The target is a helix-turn-helix protein. The site was a largely basic patch of helix and loop, approached by an antibody Fv. The structures and binding outcomes described here are all predictions, with no affinity measurements behind them.

Target sequence: MGKFPERLRKLREERKMKRYILSQVCGLHSDAIRRYERGESEPDLASIIAIANFFEVSLDYLVGRADYR

Starting Fv: VH: QVQLVQSGGEVKKPGASVKVSCKASGYTFTNYAISWVRQAPGQGLEWMGWISPLNGKTNYEQKFQGRVTMTTDTSTGTAYMELRSLTSDDTAVYYCARDVEVYIGGISLSALDVWGQGTTVTVSS VL: DIQLTQSPDSLAVSLGERATINCKSSQSLYDKDEEDNDLAWYQQKPGQPPKLLIYWADTRESGVPDRFSGSGSGTDFTLTISSLQAEDVAVYYCQQYSSNPATFGGGTKVDIK

This is the structural model for those sequences.
């Protein structure tokens, strides 16, 4: 998940969202996005798909395998 | 491109009502709240309230409680603000603006990243 | 309600020089759980709607030139235009969104000297 914390933060900041709001929108525990951005935990498959779907980006972009969304 | 396009200016008499429309395009309408802000001639900005198109929830500033109704039509992507019992103090430009946080189960104010062009409402006796 | 006091009410700055605008809040705008401040800066040119420049006190909106920067935390905030350009003549507003109702500062008019 090399670039995932950085890209998650970038996508969320572009939407000007607080971390807990993004967690709620994605159906996650309220601390989830904060822990992901700090590298304290990693999302499971369902969670990372929910995040990608919310932002309408590819999983490859989100995890850093691609540079375009 | 993301746009908010508002209805045209209006001239009203004291005691009347006005309903301003705000048509959104270029984004998923239900993902963002709409705030309404007004500006009297030569004055600063005054926040009036917000509405969530997701669930119809509203939050009105106390000064406008009982006089304002905010609604949305999700089929057209349009927000509305109706202000009743107008006085000359209500003469202003009225703006809609996109609030960037989605409210689910709570109140969270946010920065306003996209603004409509403004609707001038003049209340004259 | 949270009151925002902007200073100065107006300033005149020579082209290419630094403009500094202050915003003071009656209560802290710091969100310790999110580690950010709930303050935005807007630019409004005559006859136009406000335009978002800065959110979370220090984060530049996309498409906003690098000469605009925000700083501060808690109750004291600053908008800096590092090298004033002719197109920067406008009124600048701070806004808090920490508590309901959201409130704006009174505005600071920036002119060319």
């Amino acid at each position: 998940m090399g670039k995932f914390p950085e890209r998650l933060r970038k996508l969320r900041e572009e939407r000007k969202m607080k971390r807990y709001i993004l967690s709620q929108v994605c159906g996650l525990h309220s601390d989830a996005i904060r822990r992901y951005e700090r590298g304290e935990s990693e999302p499971d498959l369902a969670s990372i798909i929910a995040i990608a779907n919310f932002f309408e980006v590819s999983l490859d972009y989100l995890v850093g395998r691609a540079d375009y969304r | 491109q993301v746009q908010l396009v508002q209805s045209g200016g209006e001239v009203k008499k004291p005691g009347a009502s006005v309903k301003v429309s705000c048509k959104a395009s270029g984004y998923t309408f239900t993902n963002y709240a709409i705030s309404w802000v007004r500006q009297a001639p030569g004055q600063g900005l005054e926040w009036m309230g917000w509405i969530s198109p997701l669930n119809g929830k509203t939050n009105y500033e106390q000064k406008f409680q009982g006089r304002v109704t905010m609604t949305t039509d999700t089929s057209t992507g349009t927000a509305y603000m109706e202000l009743r019992s107008l006085t000359s103090d209500d003469t202003a430009v009225y703006y809609c603006a996109r609030d960037v946080e989605v409210y689910i189960g709570g109140i969270s104010l946010s920065a306003l990243d996209v603004w409509g062009q403004g609707t001038t409402v003049t209340v004259s006796s | 309600d949270i009151q925002l006091t902007q200073s100065p009410d107006s300033l005149a700055v020579s082209l290419g020089e630094r403009a500094t605008i202050n915003c003071k809040s009656s209560q802290s705008l710091y969100d310790k759980d999110e580690e950010d401040n709930d303050l935005a800066w807007y630019q409004q040119k005559p006859g136009q709607p406000p335009k978002l420049l800065i959110y979370w006190a220090d984060t530049r909106e996309s498409g906003v030139p690098d000469r605009f920067s925000g700083s501060g935390s808690g109750t004291d905030f600053t908008l800096t235009i590092s090298s004033l350009q002719a197109e920067d003549v406008a009124v600048y507003y701070c806004q808090q969104y920490s508590s309901n109702p959201a409130t704006f500062g009174g505005g600071t008019k920036v002119d060319i000297k």

Numbering is sequential along each chain. Antibody residues carry VH or VL, and unprefixed residues belong to the target. The site centred on the K16, M17, K18 loop, with E13 and R15 on one side and R19, Y20, I21, Q24 and V25 on the other.

## Trial 1

The first variant was VH E101D + VL Y55H + VL W56D. VH E101 grazed M17 and I21, VL Y55 hydrogen-bonded to the E13 backbone and lay against K16, and VL W56 covered E13, K16 and M17. Computed scoring placed the variant below the starting design. No reliable pose emerged, perhaps because two large aromatic surfaces around K16 were lost together.

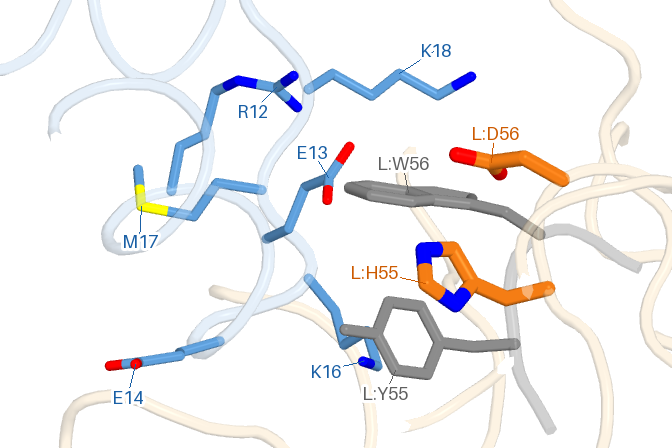
VL W56D and VL Y55H near E13, K16 and M17, with old side chains gray, new ones orange and target residues blue. Dashes in these pictures mark polar contacts in a single prediction; the text follows the consensus of the predictions, so the two can differ.

## Trial 2

VH Y32R + VL D36N replaced a CDR-H1 tyrosine that stacked and hydrogen-bonded with R15, and a CDR-L1 aspartate paired with K18. The binder was predicted to grip more loosely than the starting design. Its placement was uncertain, but adding positive charge and removing negative charge plausibly suited this basic patch poorly.

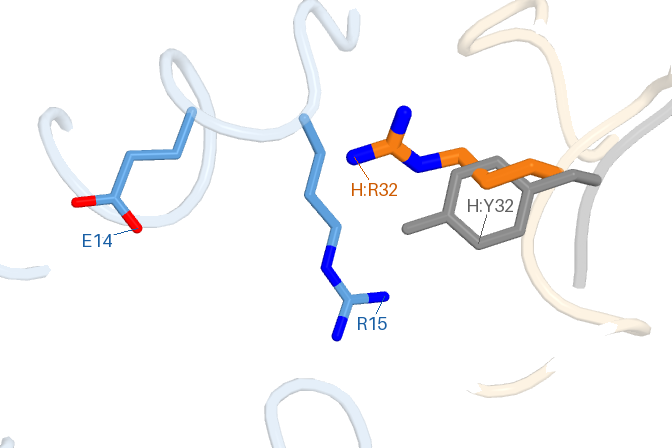
VH Y32R with E14 and R15.

## Trial 3

VH E101Q + VH V102L + VL E61D changed two CDR-H3 residues that brushed I21, and a CDR-L2 salt-bridge partner of K16. The combination was predicted to benefit binding and became the best design so far. VH Q101 settled against I21, VH L102 lightly reached both I21 and V25, and VL D61 kept the bridge. A neutral amide and a longer aliphatic side chain may have suited this hydrophobic surface, though neither was tested alone.

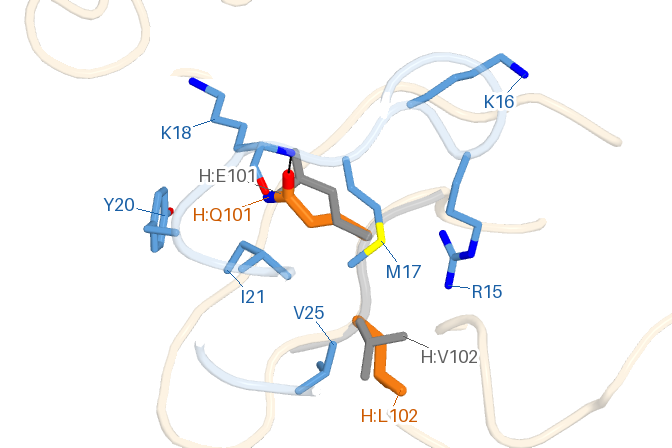
VH E101Q and VH V102L near M17, K18, I21 and V25.

## Trial 4

VH N31M + VH L102R + VH Y103F altered light contacts with R15, with I21 and V25, and with Q24, respectively. Predicted binding fell far below that of the best design so far. The model found no convincing arrangement; a charged arginine facing hydrophobic side chains was one possible cause.

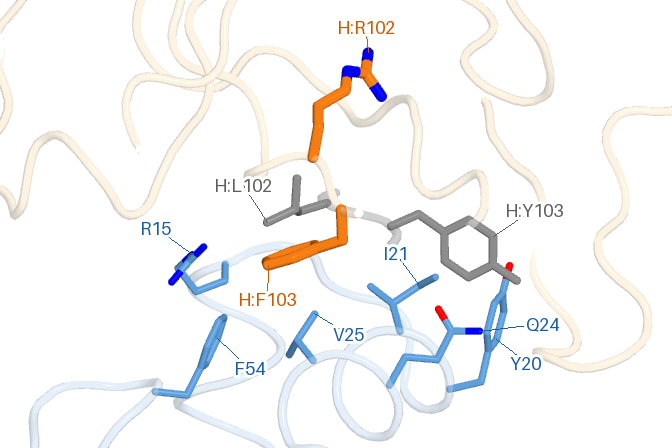
VH L102R and VH Y103F near I21, Q24 and V25.

## Trial 5

Next came VH Q101L + VH I104D + VL E34L. VH Q101 rested on I21, and VH I104 on Q24 and V25. VL E34 lay along K18 through Y20, hydrogen-bonded to the R19 and Y20 backbone, and formed a salt bridge with R19. The modelled grip was much looser, with no dependable pose. Leucine cannot supply a carboxylate's polar bonds, and aspartate was probably a poor neighbour for V25.

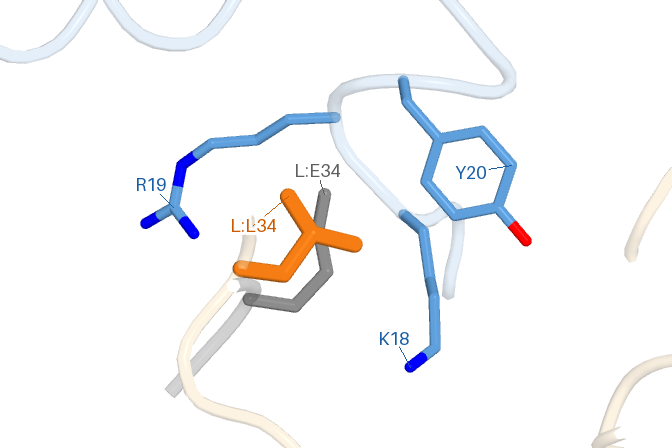
VL E34L with K18, R19 and Y20.

## Trial 6

VH Y32I + VH Q101I put isoleucine in place of the hydrogen-bond partner of R15 and the glutamine against I21. This was computed to be detrimental to binding. Neither isoleucine held a steady contact, suggesting that hydrophobicity could not replace the reach and polar ends of the old residues.

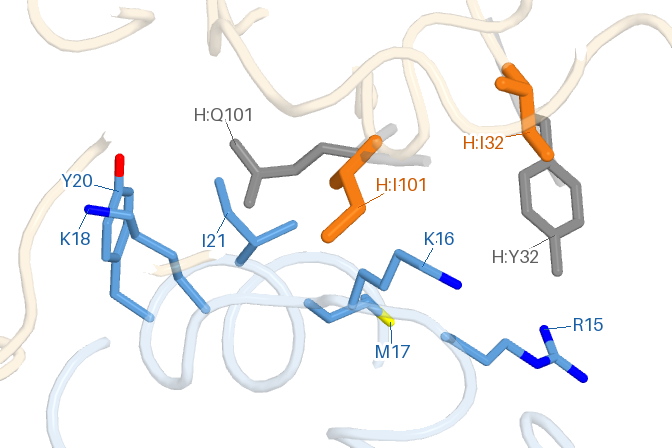
VH Q101I and VH Y32I near R15, K18 and I21.

## Trial 7

VH N31W + VH V100T + VL E34D changed a glancing contact with R15, a valine against K16, and the glutamate bound to R19 and Y20. The prediction ranked it below the best design so far, and its pose was unresolved. Aspartate kept the charge but may have been too short for the glutamate's bonds, although the bulky tryptophan could also have interfered.

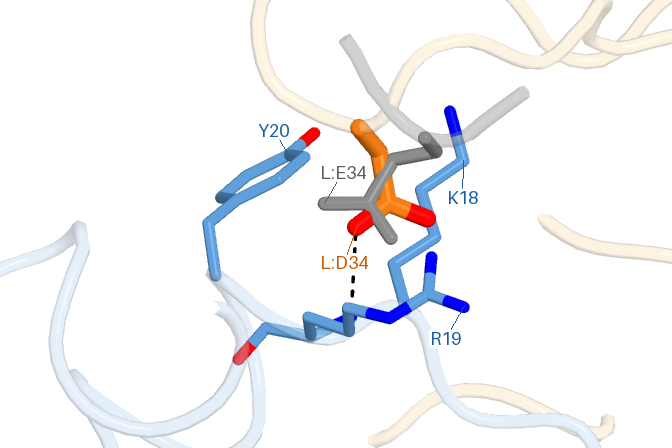
VL E34D with K18, R19 and Y20.

## Trial 8

VH Y32R + VH Q101G + VH L102V revisited the residues touching R15, I21 and V25. The binder was expected to hold the target less tightly. VH R32 sat close to R15, where like charges probably repelled. Glycine lost the I21 contact, and valine only skimmed V25.

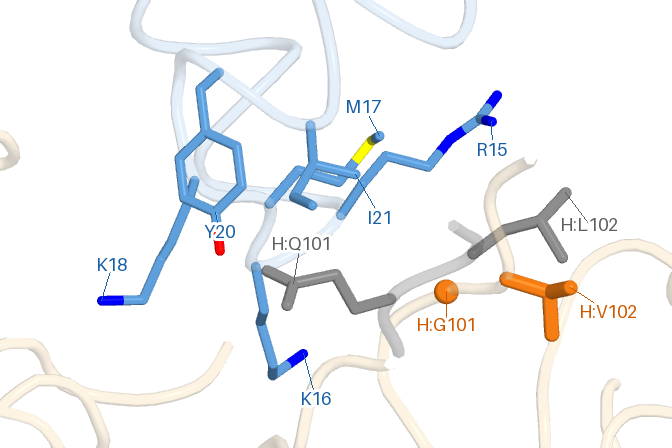
VH L102V and VH Q101G near M17, K18 and I21.

## Trial 9

In VH N55D + VH Q101G + VL D38G, the CDR-H2 asparagine had no lasting contact, the glutamine leaned on I21, and the aspartate paired with K18. The set was predicted to hinder binding. None of the replacements engaged the target, so packing and a salt bridge were apparently surrendered for nothing.

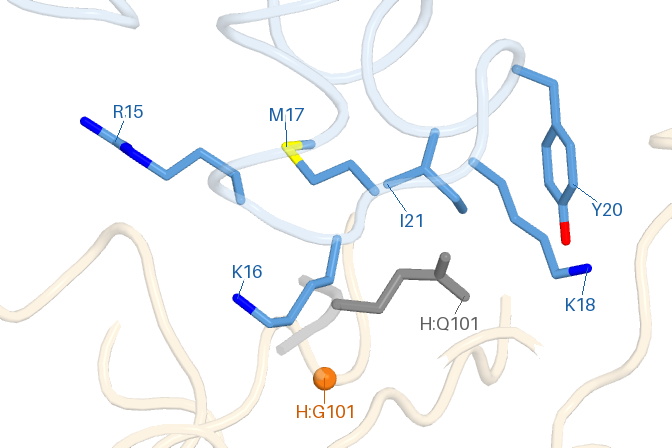
VH Q101G near K16, K18 and I21.

## Trial 10

VH Y103R + VL E34R + VL Y55P replaced residues touching Q24, the K18 to Y20 stretch, and E13 and K16, respectively. Computed scoring put it far behind the best design so far, without a trustworthy pose. Charge reversal beside R19 was likely unfavorable, and proline lacked the tyrosine's hydroxyl and aromatic face.

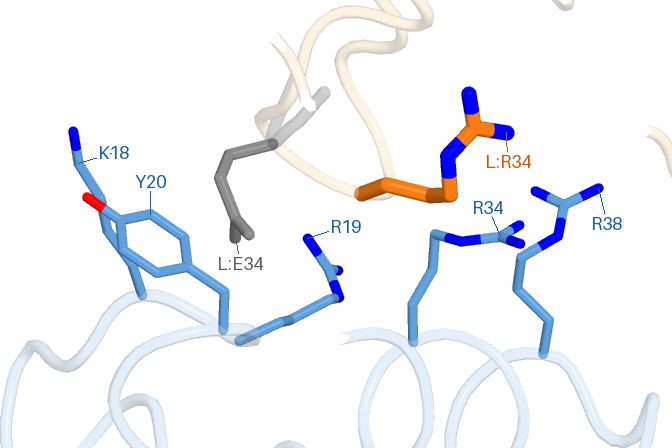
VL E34R near K18, R19, Y20, R34 and R38.

## Trial 11

VH Y32I + VH Y103L + VL Y55S exchanged tyrosines that met R15, grazed Q24, and bridged E13 and K16. The predicted hold was much weaker. The complex could not be modelled with confidence, possibly because so many rings and hydrogen-bonding groups changed at once.

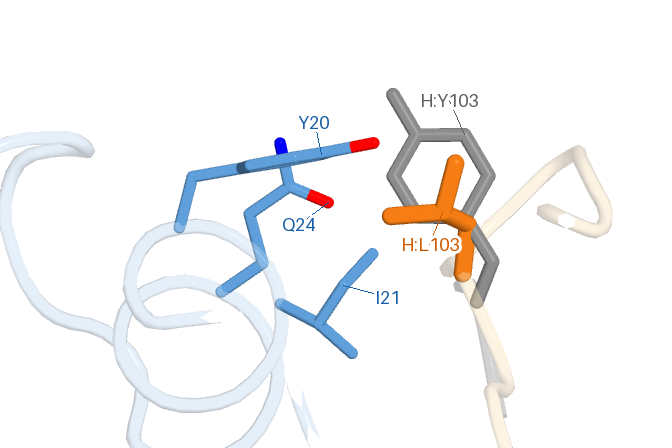
VH Y103L with Y20, I21 and Q24.

## Trial 12

VH D113N + VL Y55K changed two neighbours of K16: an aspartate forming a salt bridge with it and a tyrosine lying against it. The pair was predicted to be strongly detrimental. No clear pose resulted, but removing an acid and adding a base around a lysine probably spoiled the charge match.

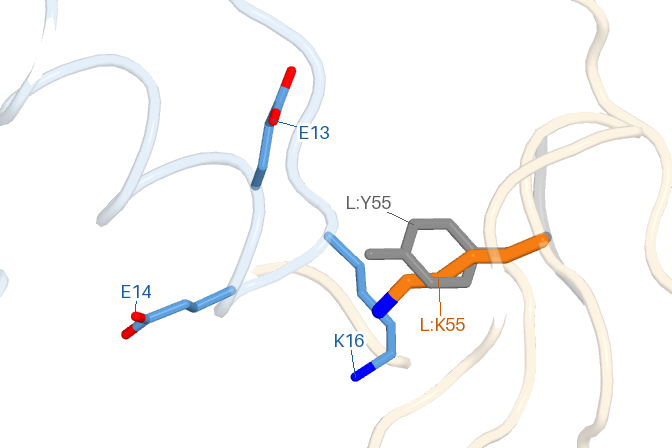
VL Y55K near E13, E14 and K16, with the variant overlaid on the earlier design's pose.

## Trial 13

VH Y32S + VH Y103L replaced the tyrosines at R15 and Q24. The calculation placed the variant below the best design so far. Neither new residue stayed in touch with the target, presumably because both were shorter. Serine's hydroxyl did not preserve the bond to R15.

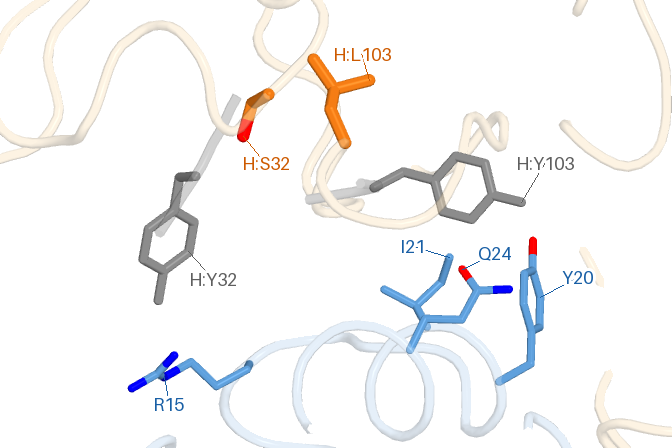
VH Y103L and VH Y32S near R15, I21 and Q24.

## Trial 14

VH Y103V + VL D36G changed the faint Q24 contact and a salt bridge to K18. A looser grip was predicted. Both contacts disappeared, and as in trial 9, losing an aspartate beside K18 may have been costly even with others remaining.

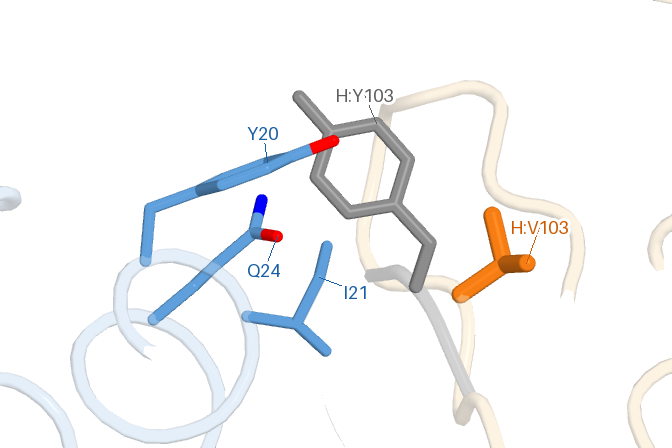
VH Y103V with Y20, I21 and Q24.

## Trial 15

VH V100S + VL N100L + VL A102L altered a valine against K16 and two CDR-L3 residues with no persistent target contact. The combination was computed to help binding and became the best design so far. Serine still lay against K16, and neither leucine engaged the target, so the contacts did not explain the gain.

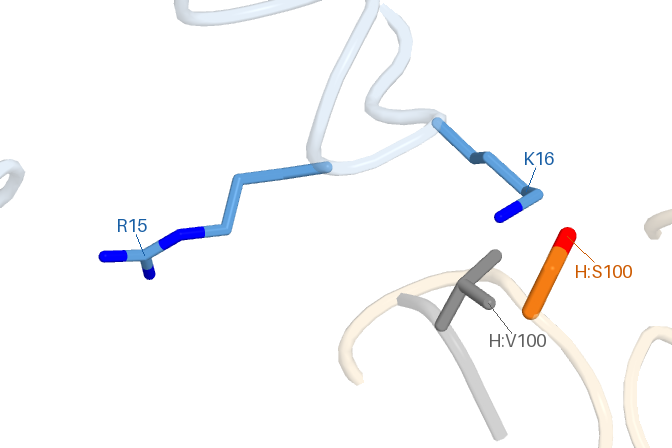
VH V100S with R15 and K16.

## Trial 16

VH S110G + VL E35D changed a CDR-H3 serine without a stable target contact and a CDR-L1 glutamate paired with R38. Predicted binding rose above that of the best design so far, and both substitutions were kept. VL D35 lost the R38 bridge and only brushed R19, but VH Q101 gained packing against K18 and a hydrogen bond to its backbone. The loops may have settled differently, though the two substitutions could not be separated.

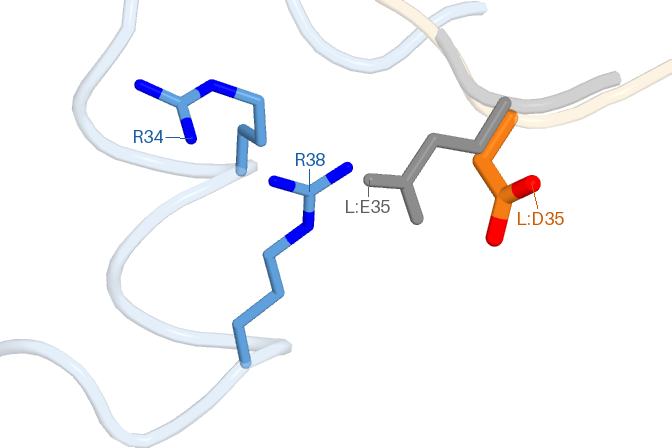
VL E35D with R34 and R38.

## Trial 17

VH I104L + VL D31P + VL D35S replaced an isoleucine against I21 and Q24, an aspartate paired with K18, and the aspartate grazing R19. The binder was predicted to grip far more loosely than the best design so far. Leucine added V25 to its contacts, serine still grazed R19, and VH L109 gained a backbone hydrogen bond with K18. However, proline gave up the K18 bridge, VL E34 lost its Y20 contacts and a backbone bond with R19, and VL D36 came near the like-charged E13. A disturbed CDR-L1 probably outweighed the gains.

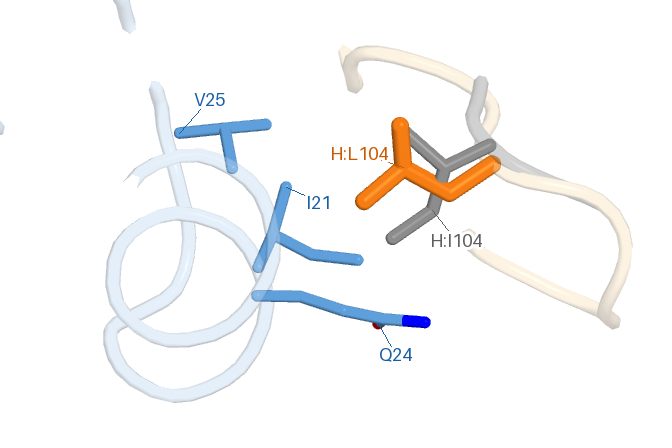
VH I104L with I21, Q24 and V25.

## What this target wants

The best design overall came from trial 16 and carried the substitutions of trials 3, 15 and 16. It was predicted to bind far better than the starting design, with moderate confidence in the modelled interface.

Final Fv: VH: QVQLVQSGGEVKKPGASVKVSCKASGYTFTNYAISWVRQAPGQGLEWMGWISPLNGKTNYEQKFQGRVTMTTDTSTGTAYMELRSLTSDDTAVYYCARDSQLYIGGISLGALDVWGQGTTVTVSS VL: DIQLTQSPDSLAVSLGERATINCKSSQSLYDKDEDDNDLAWYQQKPGQPPKLLIYWADTRDSGVPDRFSGSGSGTDFTLTISSLQAEDVAVYYCQQYSSLPLTFGGGTKVDIK

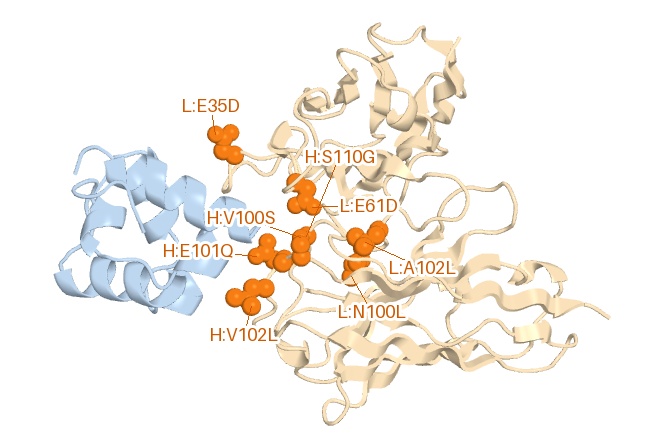
The whole final complex, with the target pale blue, the binder pale orange and side chains that differ from the start as orange spheres.

The predictions favored acids around the target's lysines: VL D31, VL D36 and VL D38 for K18, and VH D113 and VL D61 for K16. They favored glutamate at VL 34, where it reached both the R19 side chain and the neighbouring backbone, and the aromatic VL Y55 and VL W56 against E13 and K16.

In CDR-H3, the preferred arrangement had VH S100 against K16, while VH Q101 bonded to the K16 and K18 backbone and rested on I21. The aliphatic VH L102 and VH I104 together covered M17, I21, Q24 and V25. Every variant replacing VH Y32 or VH Y103 fared worse, although neither tyrosine was a main contact in the final model.

The predictions disfavored new positive charge near R15, K16 or R19, charged side chains against I21 and V25, and loss of the acids around K18. Because substitutions always came in groups, these preferences describe the overall pattern more securely than any single position.